User: The target is a four-helix bundle copper-binding protein.

Target sequence: MHTQEMIAAHPHVQGNVNEALLRCIDLCHDCAQACTACADACLGEKGVSELIQCIRLNLDCADLCNASAGIGSRRTGSNQEVMKRVLEACAEACRVCAEECGKHATRHNHCRICADACRACEDACTRAIGTIKVAMH

Starting minibinder: GREELEREAERLLEEIVRELRAELRFHRESVERIDEALAKASSEEDFPEVGEMVVAAFAEKARFKERIDRLIERLAAVEERLEQ

Co-folded model of the target and the binder:
Amino acid sequence: MHTQEMIAAHPHVQGNVNEALLRCIDLCHDCAQACTACADACLGEKGVSELIQCIRLNLDCADLCNASAGIGSRRTGSNQEVMKRVLEACAEACRVCAEECGKHATRHNHCRICADACRACEDACTRAIGTIKVAMH
Amino acid sequence: GREELEREAERLLEEIVRELRAELRFHRESVERIDEALAKASSEEDFPEVGEMVVAAFAEKARFKERIDRLIERLAAVEERLEQ
Repeated sequence: MHTQEMIAAHPHVQGNVNEALLRCIDLCHDCAQACTACADACLGEKGVSELIQCIRLNLDCADLCNASAGIGSRRTGSNQEVMKRVLEACAEACRVCAEECGKHATRHNHCRICADACRACEDACTRAIGTIKVAMH
Repeated sequence: GREELEREAERLLEEIVRELRAELRFHRESVERIDEALAKASSEEDFPEVGEMVVAAFAEKARFKERIDRLIERLAAVEERLEQ
């Protein structure tokens, strides 16, 4: 919500906004919330026994999305190598979570919503990774 | 026999669900505590304490994951016996 405005105002950004990173941070915030809410909803389902893996992957994905959003939002002294590696882990967590949630999407609308959020976040992480310069040596 | 194995599987599943519920509750509480601590941070001396909170939260999450892994392994073993 305010992430874009806050990053654009950052003294070290000076109007040179990395749009792919900004979108990635936004979607990481959304995905972390979606995964947390989906895990909660899964725990309330009568058929929870079929949702154990989904819940576990939601909690893992929420952790990585929160870390990614935090690291990406901190523009002073950002470590591009650390950010790239965290986003790579986050993209993989989102991919796996979306795949698992997708198995339950027709029975549970919260799983469909979460799978959609995870797919969008995976794509945003991948695009942001492509904009990060890493020293070759 | 079979009835005993089925009862054990249900008990293990209930325990797994209970642990996942506790982990989710811990997750939400940790996010709130860390957010509050960050909002109160006024100097660089405050950030190491927040860092310790983050490390402690991840350590506790790792303990949840280990317990749940063991329960899932036990449930899988019971379920395999039920297939025999």

All structures and binding effects here come from computation, so they are plausible estimates rather than measurements.

What does L13I/L20K/I68V do to the binder?

Reply: It is predicted to weaken binding. Positions 13 and 20 lie on the binder's first helix and 68 on its second. Neither this variant nor the start can be placed reliably on the target, so contacts offer no explanation. The start remains the working design.

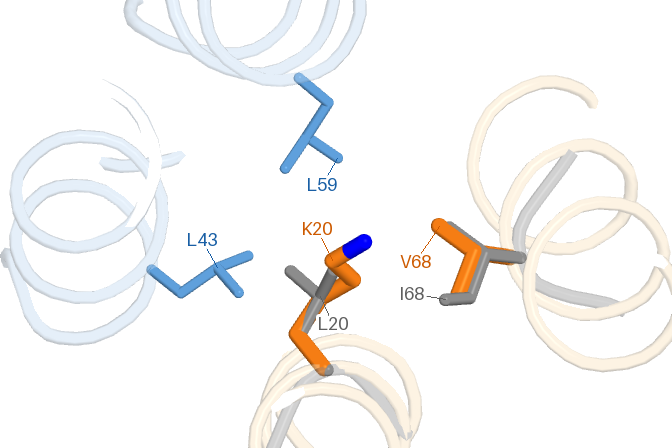
L20K and I68V near target L43 and L59, with the old binder overlaid on the new pose, old side chains gray, new ones orange and target residues blue. Throughout, dashed lines are the polar contacts of just the one model drawn; the text goes by what most predictions agree on, which may be fewer bonds.

User: What about V17N?

Reply: This variant is predicted to bind more weakly and is dropped. A polar amide replaces a hydrophobic side chain on the first helix, and the binding position stays uncertain.

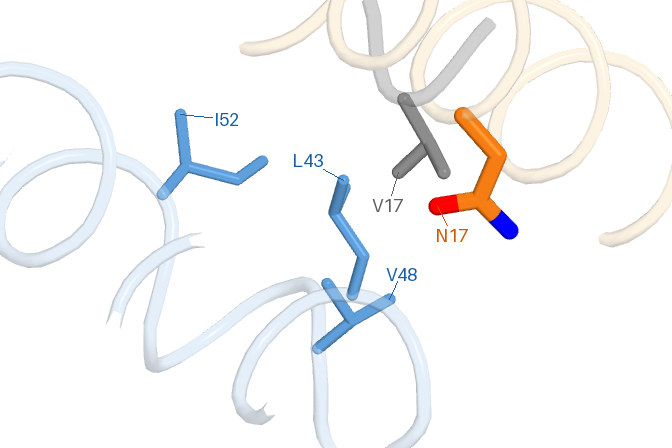
V17N beside target L43, V48 and I52.

User: How does L13H/L20M/D69E fare?

Reply: Weaker binding is predicted, so the start stays. Two first-helix leucines are replaced and a second-helix acid is lengthened, but there is no dependable arrangement to interpret.

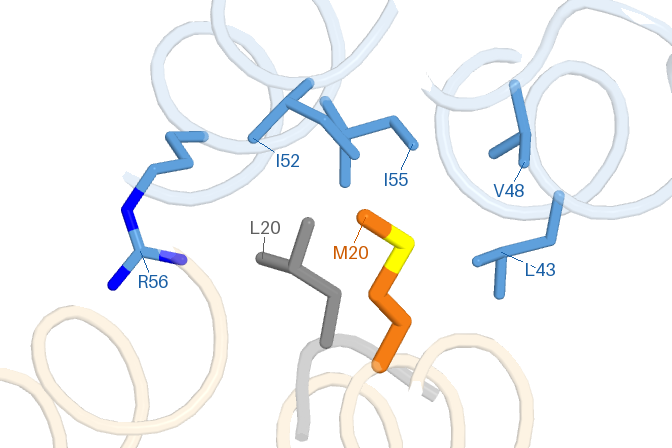
L20M with target L43, V48, I52, I55 and R56.

User: And L13A/R28M/L38A?

Reply: These substitutions are predicted to weaken binding and are discarded. The first helix loses two large hydrophobic side chains and a positive charge, still without settling on the target.

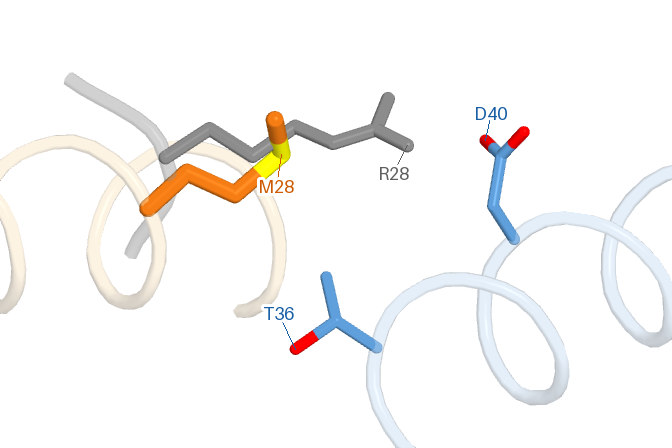
R28M near target T36 and D40.

User: What happens with L20R?

Reply: It is predicted to bind more weakly than the start, which stays in place. Losing a hydrophobic leucine to a long, charged arginine may be the cost, but the placement is too uncertain to tell.

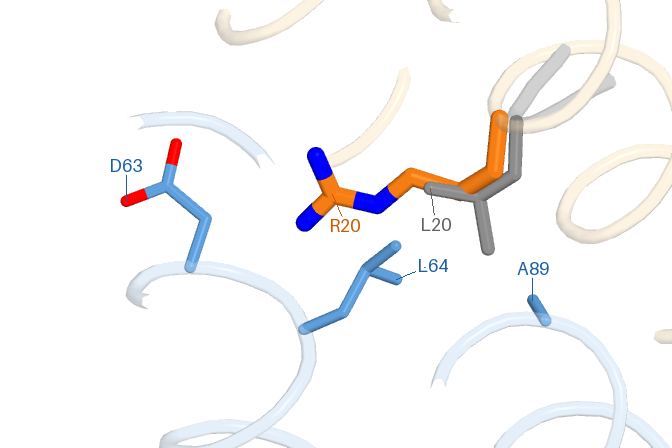
L20R with target D63, L64 and A89, the old binder overlaid on the new pose.

User: What does R28M/E44P/I72V do?

Reply: It is predicted to strengthen binding greatly and becomes the working design. The binder now has a well-defined position against the target's helices. On its second helix, V72 rests against target R56, while P44 makes no lasting contact. On its first, M28 only grazes target T36. No single substitution can take the credit, and these modest contacts hardly explain so large a gain.

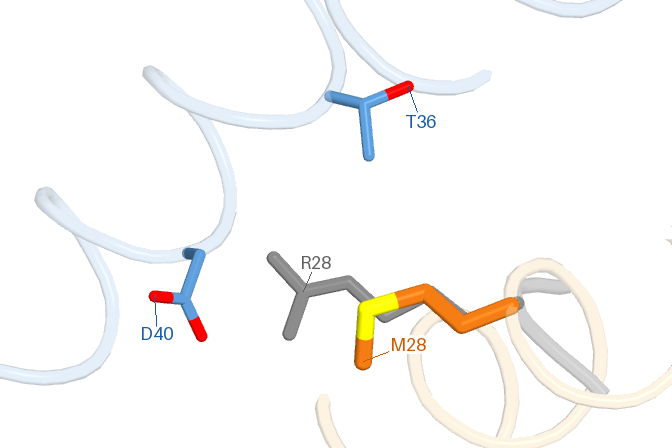
R28M beside target T36 and D40.

User: How does L13V compare with that design?

Reply: Predicted binding is essentially unchanged, and the substitution is not kept. Binder L13 lies against target S49 and I52, whereas the shorter valine reaches only S49. That contact with I52 therefore seems dispensable.

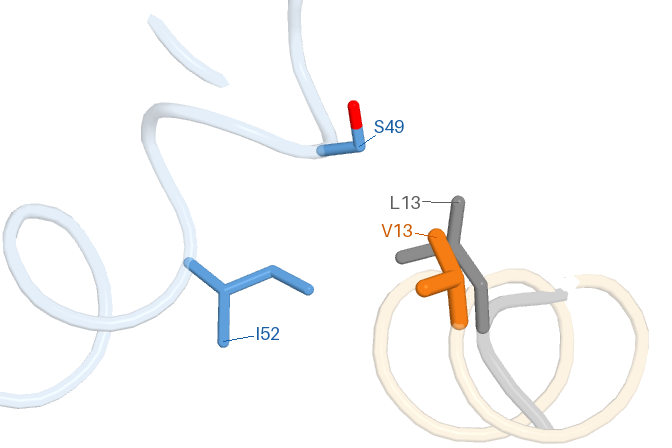
L13V next to target S49 and I52.

User: What about E23K/K65Y/I68T?

Reply: The variant is predicted to bind far more weakly and is set aside. In the working design, binder E23 touches target L59, binder K65 forms salt bridges with target D60 and D63, and binder I68 lies against target R56. The variant has no reliable placement. Tyrosine cannot replace lysine's charge pairing, which is one possible cause among the three changes.

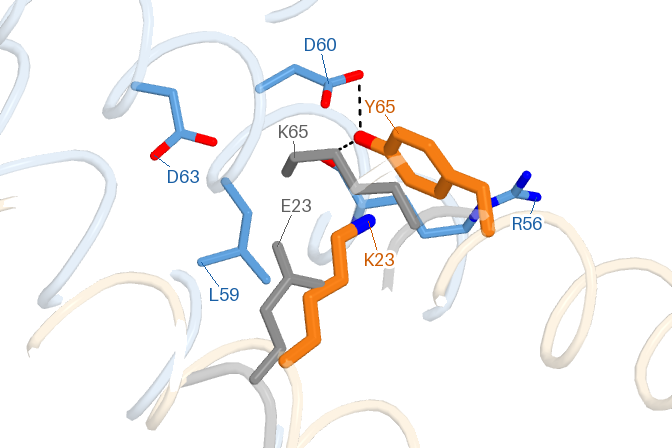
K65Y and E23K with target R56, L59, D60 and D63.

User: And E23Y alone?

Reply: It is predicted to weaken binding, so E23 stays. This first-helix glutamate sits near target D63, where like charges should repel. Tyrosine removes that charge and still touches target L59, but binder L20 and I68 both lose contact with target R56. The bulky ring may disturb the fit elsewhere.

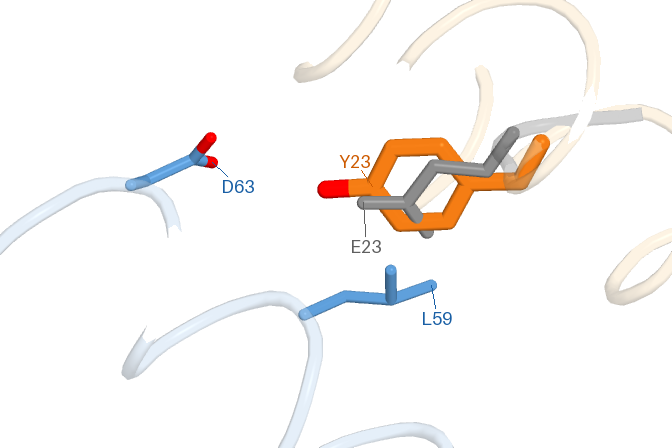
E23Y beside target L59 and D63.

User: How does L13E/P44R/F64Y do?

Reply: Much weaker binding is predicted, and the working design stands. The variant loses its defined position on the target. Of the three original binder residues, only L13 has consistent partners, target S49 and I52. A carboxylate may suit that partly hydrophobic patch poorly, although the two second-helix changes could matter indirectly.

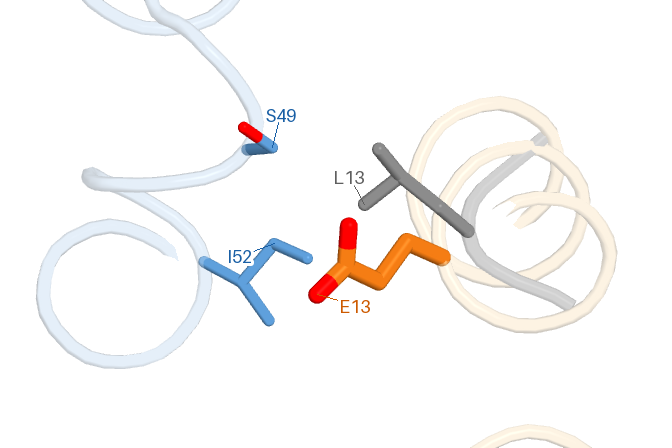
L13E with target S49 and I52.

User: What is the effect of L20I/R21Q/H27Y?

Reply: The combination is predicted to weaken binding sharply and is dropped. Along the binder's first helix, L20 nestles among target I52, I55 and R56, R21 brushes target L43, and H27 hydrogen-bonds to target T36. After the changes, the placement becomes uncertain. Isoleucine branches closer to the backbone and tyrosine is larger than histidine, so poor shape matching is a plausible reason.

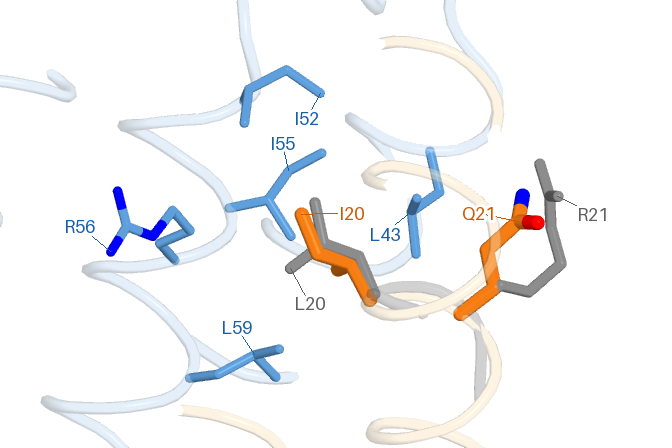
L20I and R21Q with target L43, I52, I55, R56 and L59, the variant overlaid on the earlier design's pose.

User: What about L13V/V31E/A57V?

Reply: This variant is predicted to bind more tightly and becomes the working design. On the binder's first helix, V31 has no regular partner, but the longer, polar E31 hydrogen-bonds to target N66. Binder V13 keeps target S49 and gives up I52, while position 57 on the second helix has no stable contact before or after. Since L13V alone makes little difference, the new hydrogen bond is a reasonable explanation, though A57V may contribute.

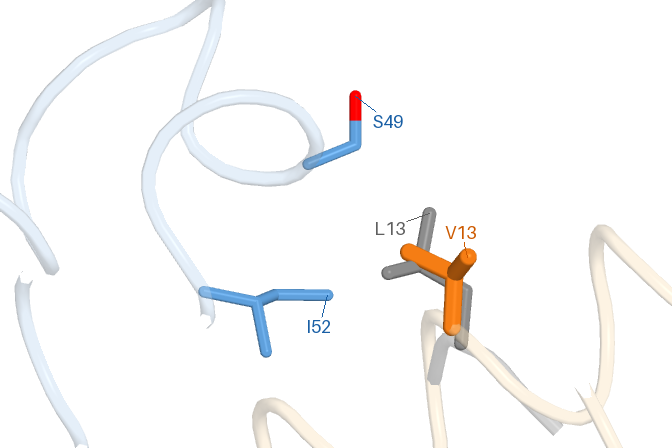
L13V beside target S49 and I52.

User: How does H27W/K65Y/I68E fare?

Reply: It is predicted to bind much more weakly and is not adopted. The substitutions replace binder H27, which hydrogen-bonds to target T36, K65, which pairs with target D60 and D63, and I68, which touches target R56. No dependable arrangement remains. Both variants containing K65Y fare badly, but neither isolates it.

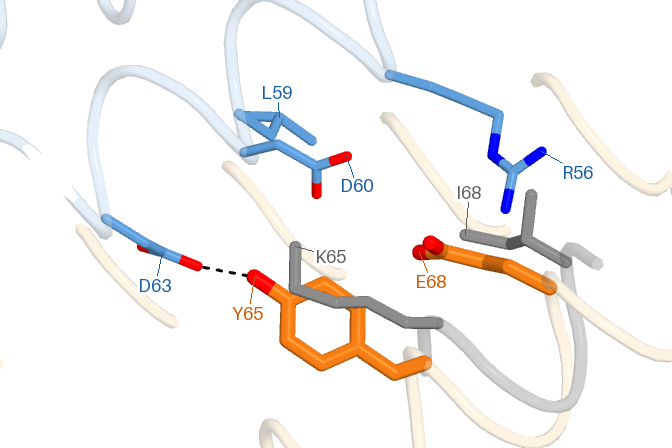
K65Y and I68E near target R56, L59, D60 and D63.

User: And V17Y/L20Y/H27K?

Reply: These changes are predicted to weaken binding severely, so none is kept. In the working design, V17 meets target V48, L20 meets target I52 and I55, and H27 bonds to target T36. The variant cannot be placed with confidence. Two tyrosines may crowd a patch suited to smaller aliphatic side chains, and losing the histidine may add to the cost.

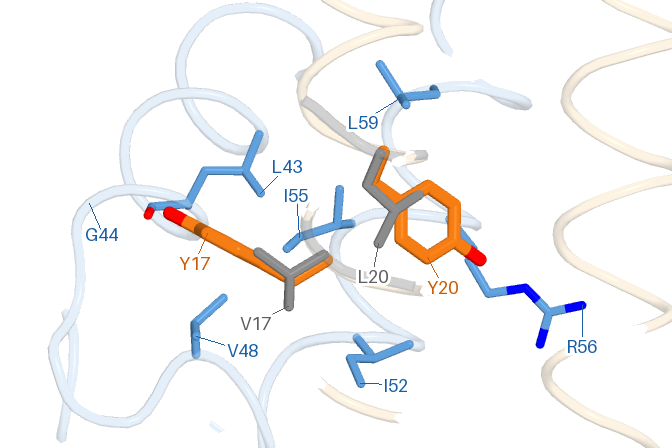
L20Y and V17Y with target residues including V48, I52 and I55, the variant overlaid on the earlier design's pose.

User: What does M28R/E31D/L38F do?

Reply: Binding is predicted to be far weaker, and the working design stays. Binder R28 forms a salt bridge with target D40, where methionine only skims target T36. However, the shorter D31 loses the hydrogen bond to target N66. Binder H27 also switches its hydrogen bond from target T36 to D63, and binder K65 loses its bridge to D63. Binder E23 is no longer near that acid, and position 38 has no lasting contact either way. The new salt bridge apparently cannot offset the rearranged polar network.

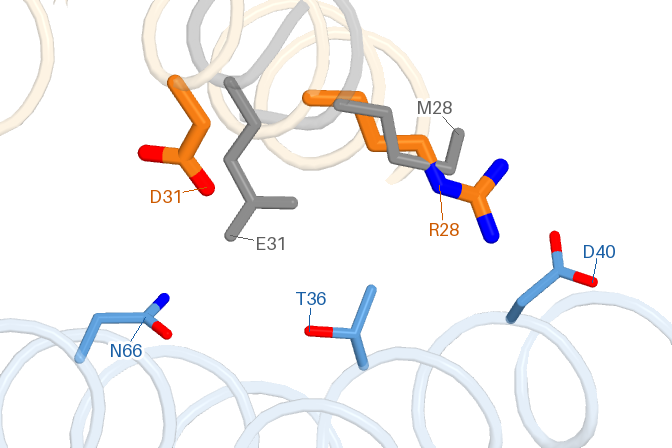
M28R and E31D with target T36, D40 and N66.

User: What about E23K by itself?

Reply: It is predicted to weaken binding greatly and is rejected. Lysine keeps the contact with target L59 and removes the like-charge pairing with target D63, yet binder K65 loses its salt bridge to D63. Both lysine and tyrosine at position 23 cost contacts elsewhere, suggesting that glutamate helps hold the surrounding interface in place.

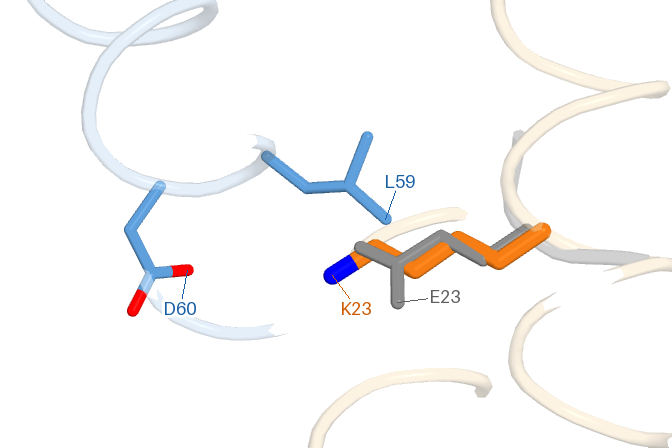
E23K beside target L59 and D60.

User: How does G51D do?

Reply: Tighter binding is predicted, and the substitution joins the working design. Neither residue at this second-helix position touches the target consistently, so contacts do not explain the gain. Replacing a flexible glycine might steady the helix.

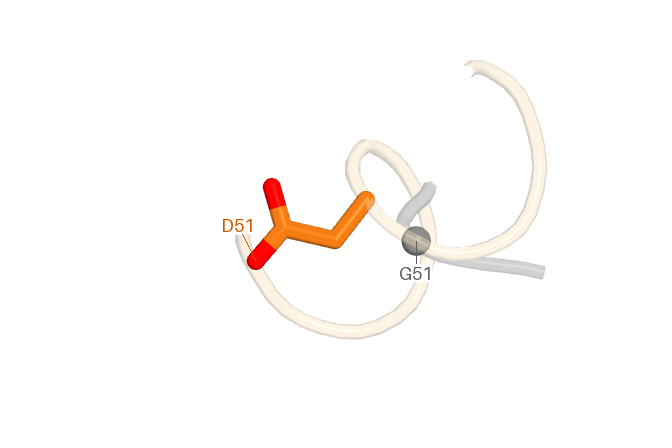
G51D, with no target residue close enough to be drawn.

User: And F58K?

Reply: The variant is predicted to bind far more weakly, so F58 stays. Its ring, on the binder's second helix, lies against target D63, whereas lysine finds no stable partner despite its complementary charge. The ring's broad packing surface seems to matter more here than a possible salt bridge.

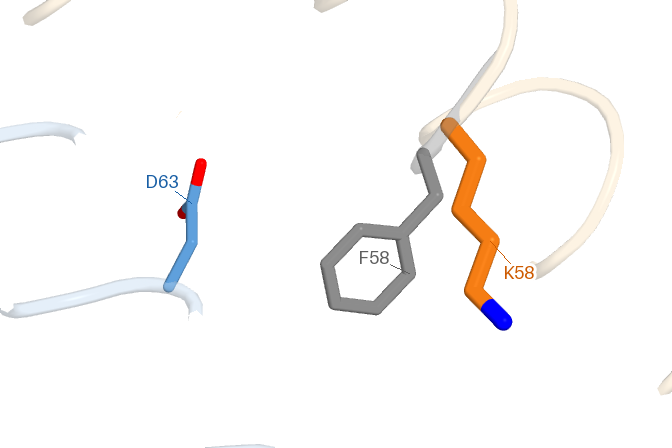
F58K near target D63.

User: Which design is best overall?

Reply: It is the working design carrying L13V/R28M/V31E/E44P/G51D/A57V/I72V, which is predicted to bind far more tightly than the start and has a confidently modelled interface.

Final sequence: GREELEREAERLVEEIVRELRAELRFHMESEERIDEALAKASSPEDFPEVDEMVVAVFAEKARFKERIDRLVERLAAVEERLEQ

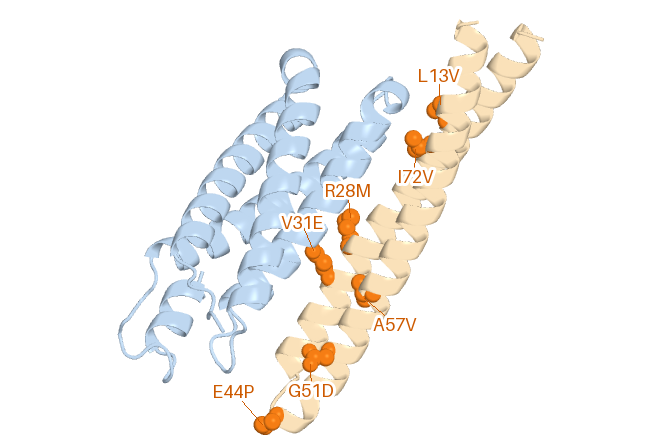
The whole final complex, with the target pale blue, the binder pale orange and side chains that differ from the start as orange spheres.

User: What does this target want from a binder?

Reply: The predictions favor an aliphatic strip on the binder's first helix: V13 against target S49, I16 against I52, V17 against V48, L20 against I55 and R56, and L24 against A39, D40 and L43. Polar side chains add hydrogen bonds, from binder R21 to the backbone of target L43, H27 to target T36 and E31 to target N66.

On the second helix, they favor lysines facing the target's acids, with K61 pairing with target D63 and K65 with target D60 and D63. Binder F58 adds an aromatic ring against D63. Target R56 takes hydrophobic packing from binder I68 and V72 and a salt bridge from binder D69. Away from the interface, aspartate is preferred to glycine at binder position 51.

The clearest changes to avoid in the binder are lysine or tyrosine at 23 and lysine at 58, each tested alone. Combined substitutions also caution, less directly, against a charge at 13, larger rings at 17, 20 or 27, a shorter acid at 31 and the loss of K65. The predictions favor preserving this network of contacts over adding a charge just because an opposite one lies nearby.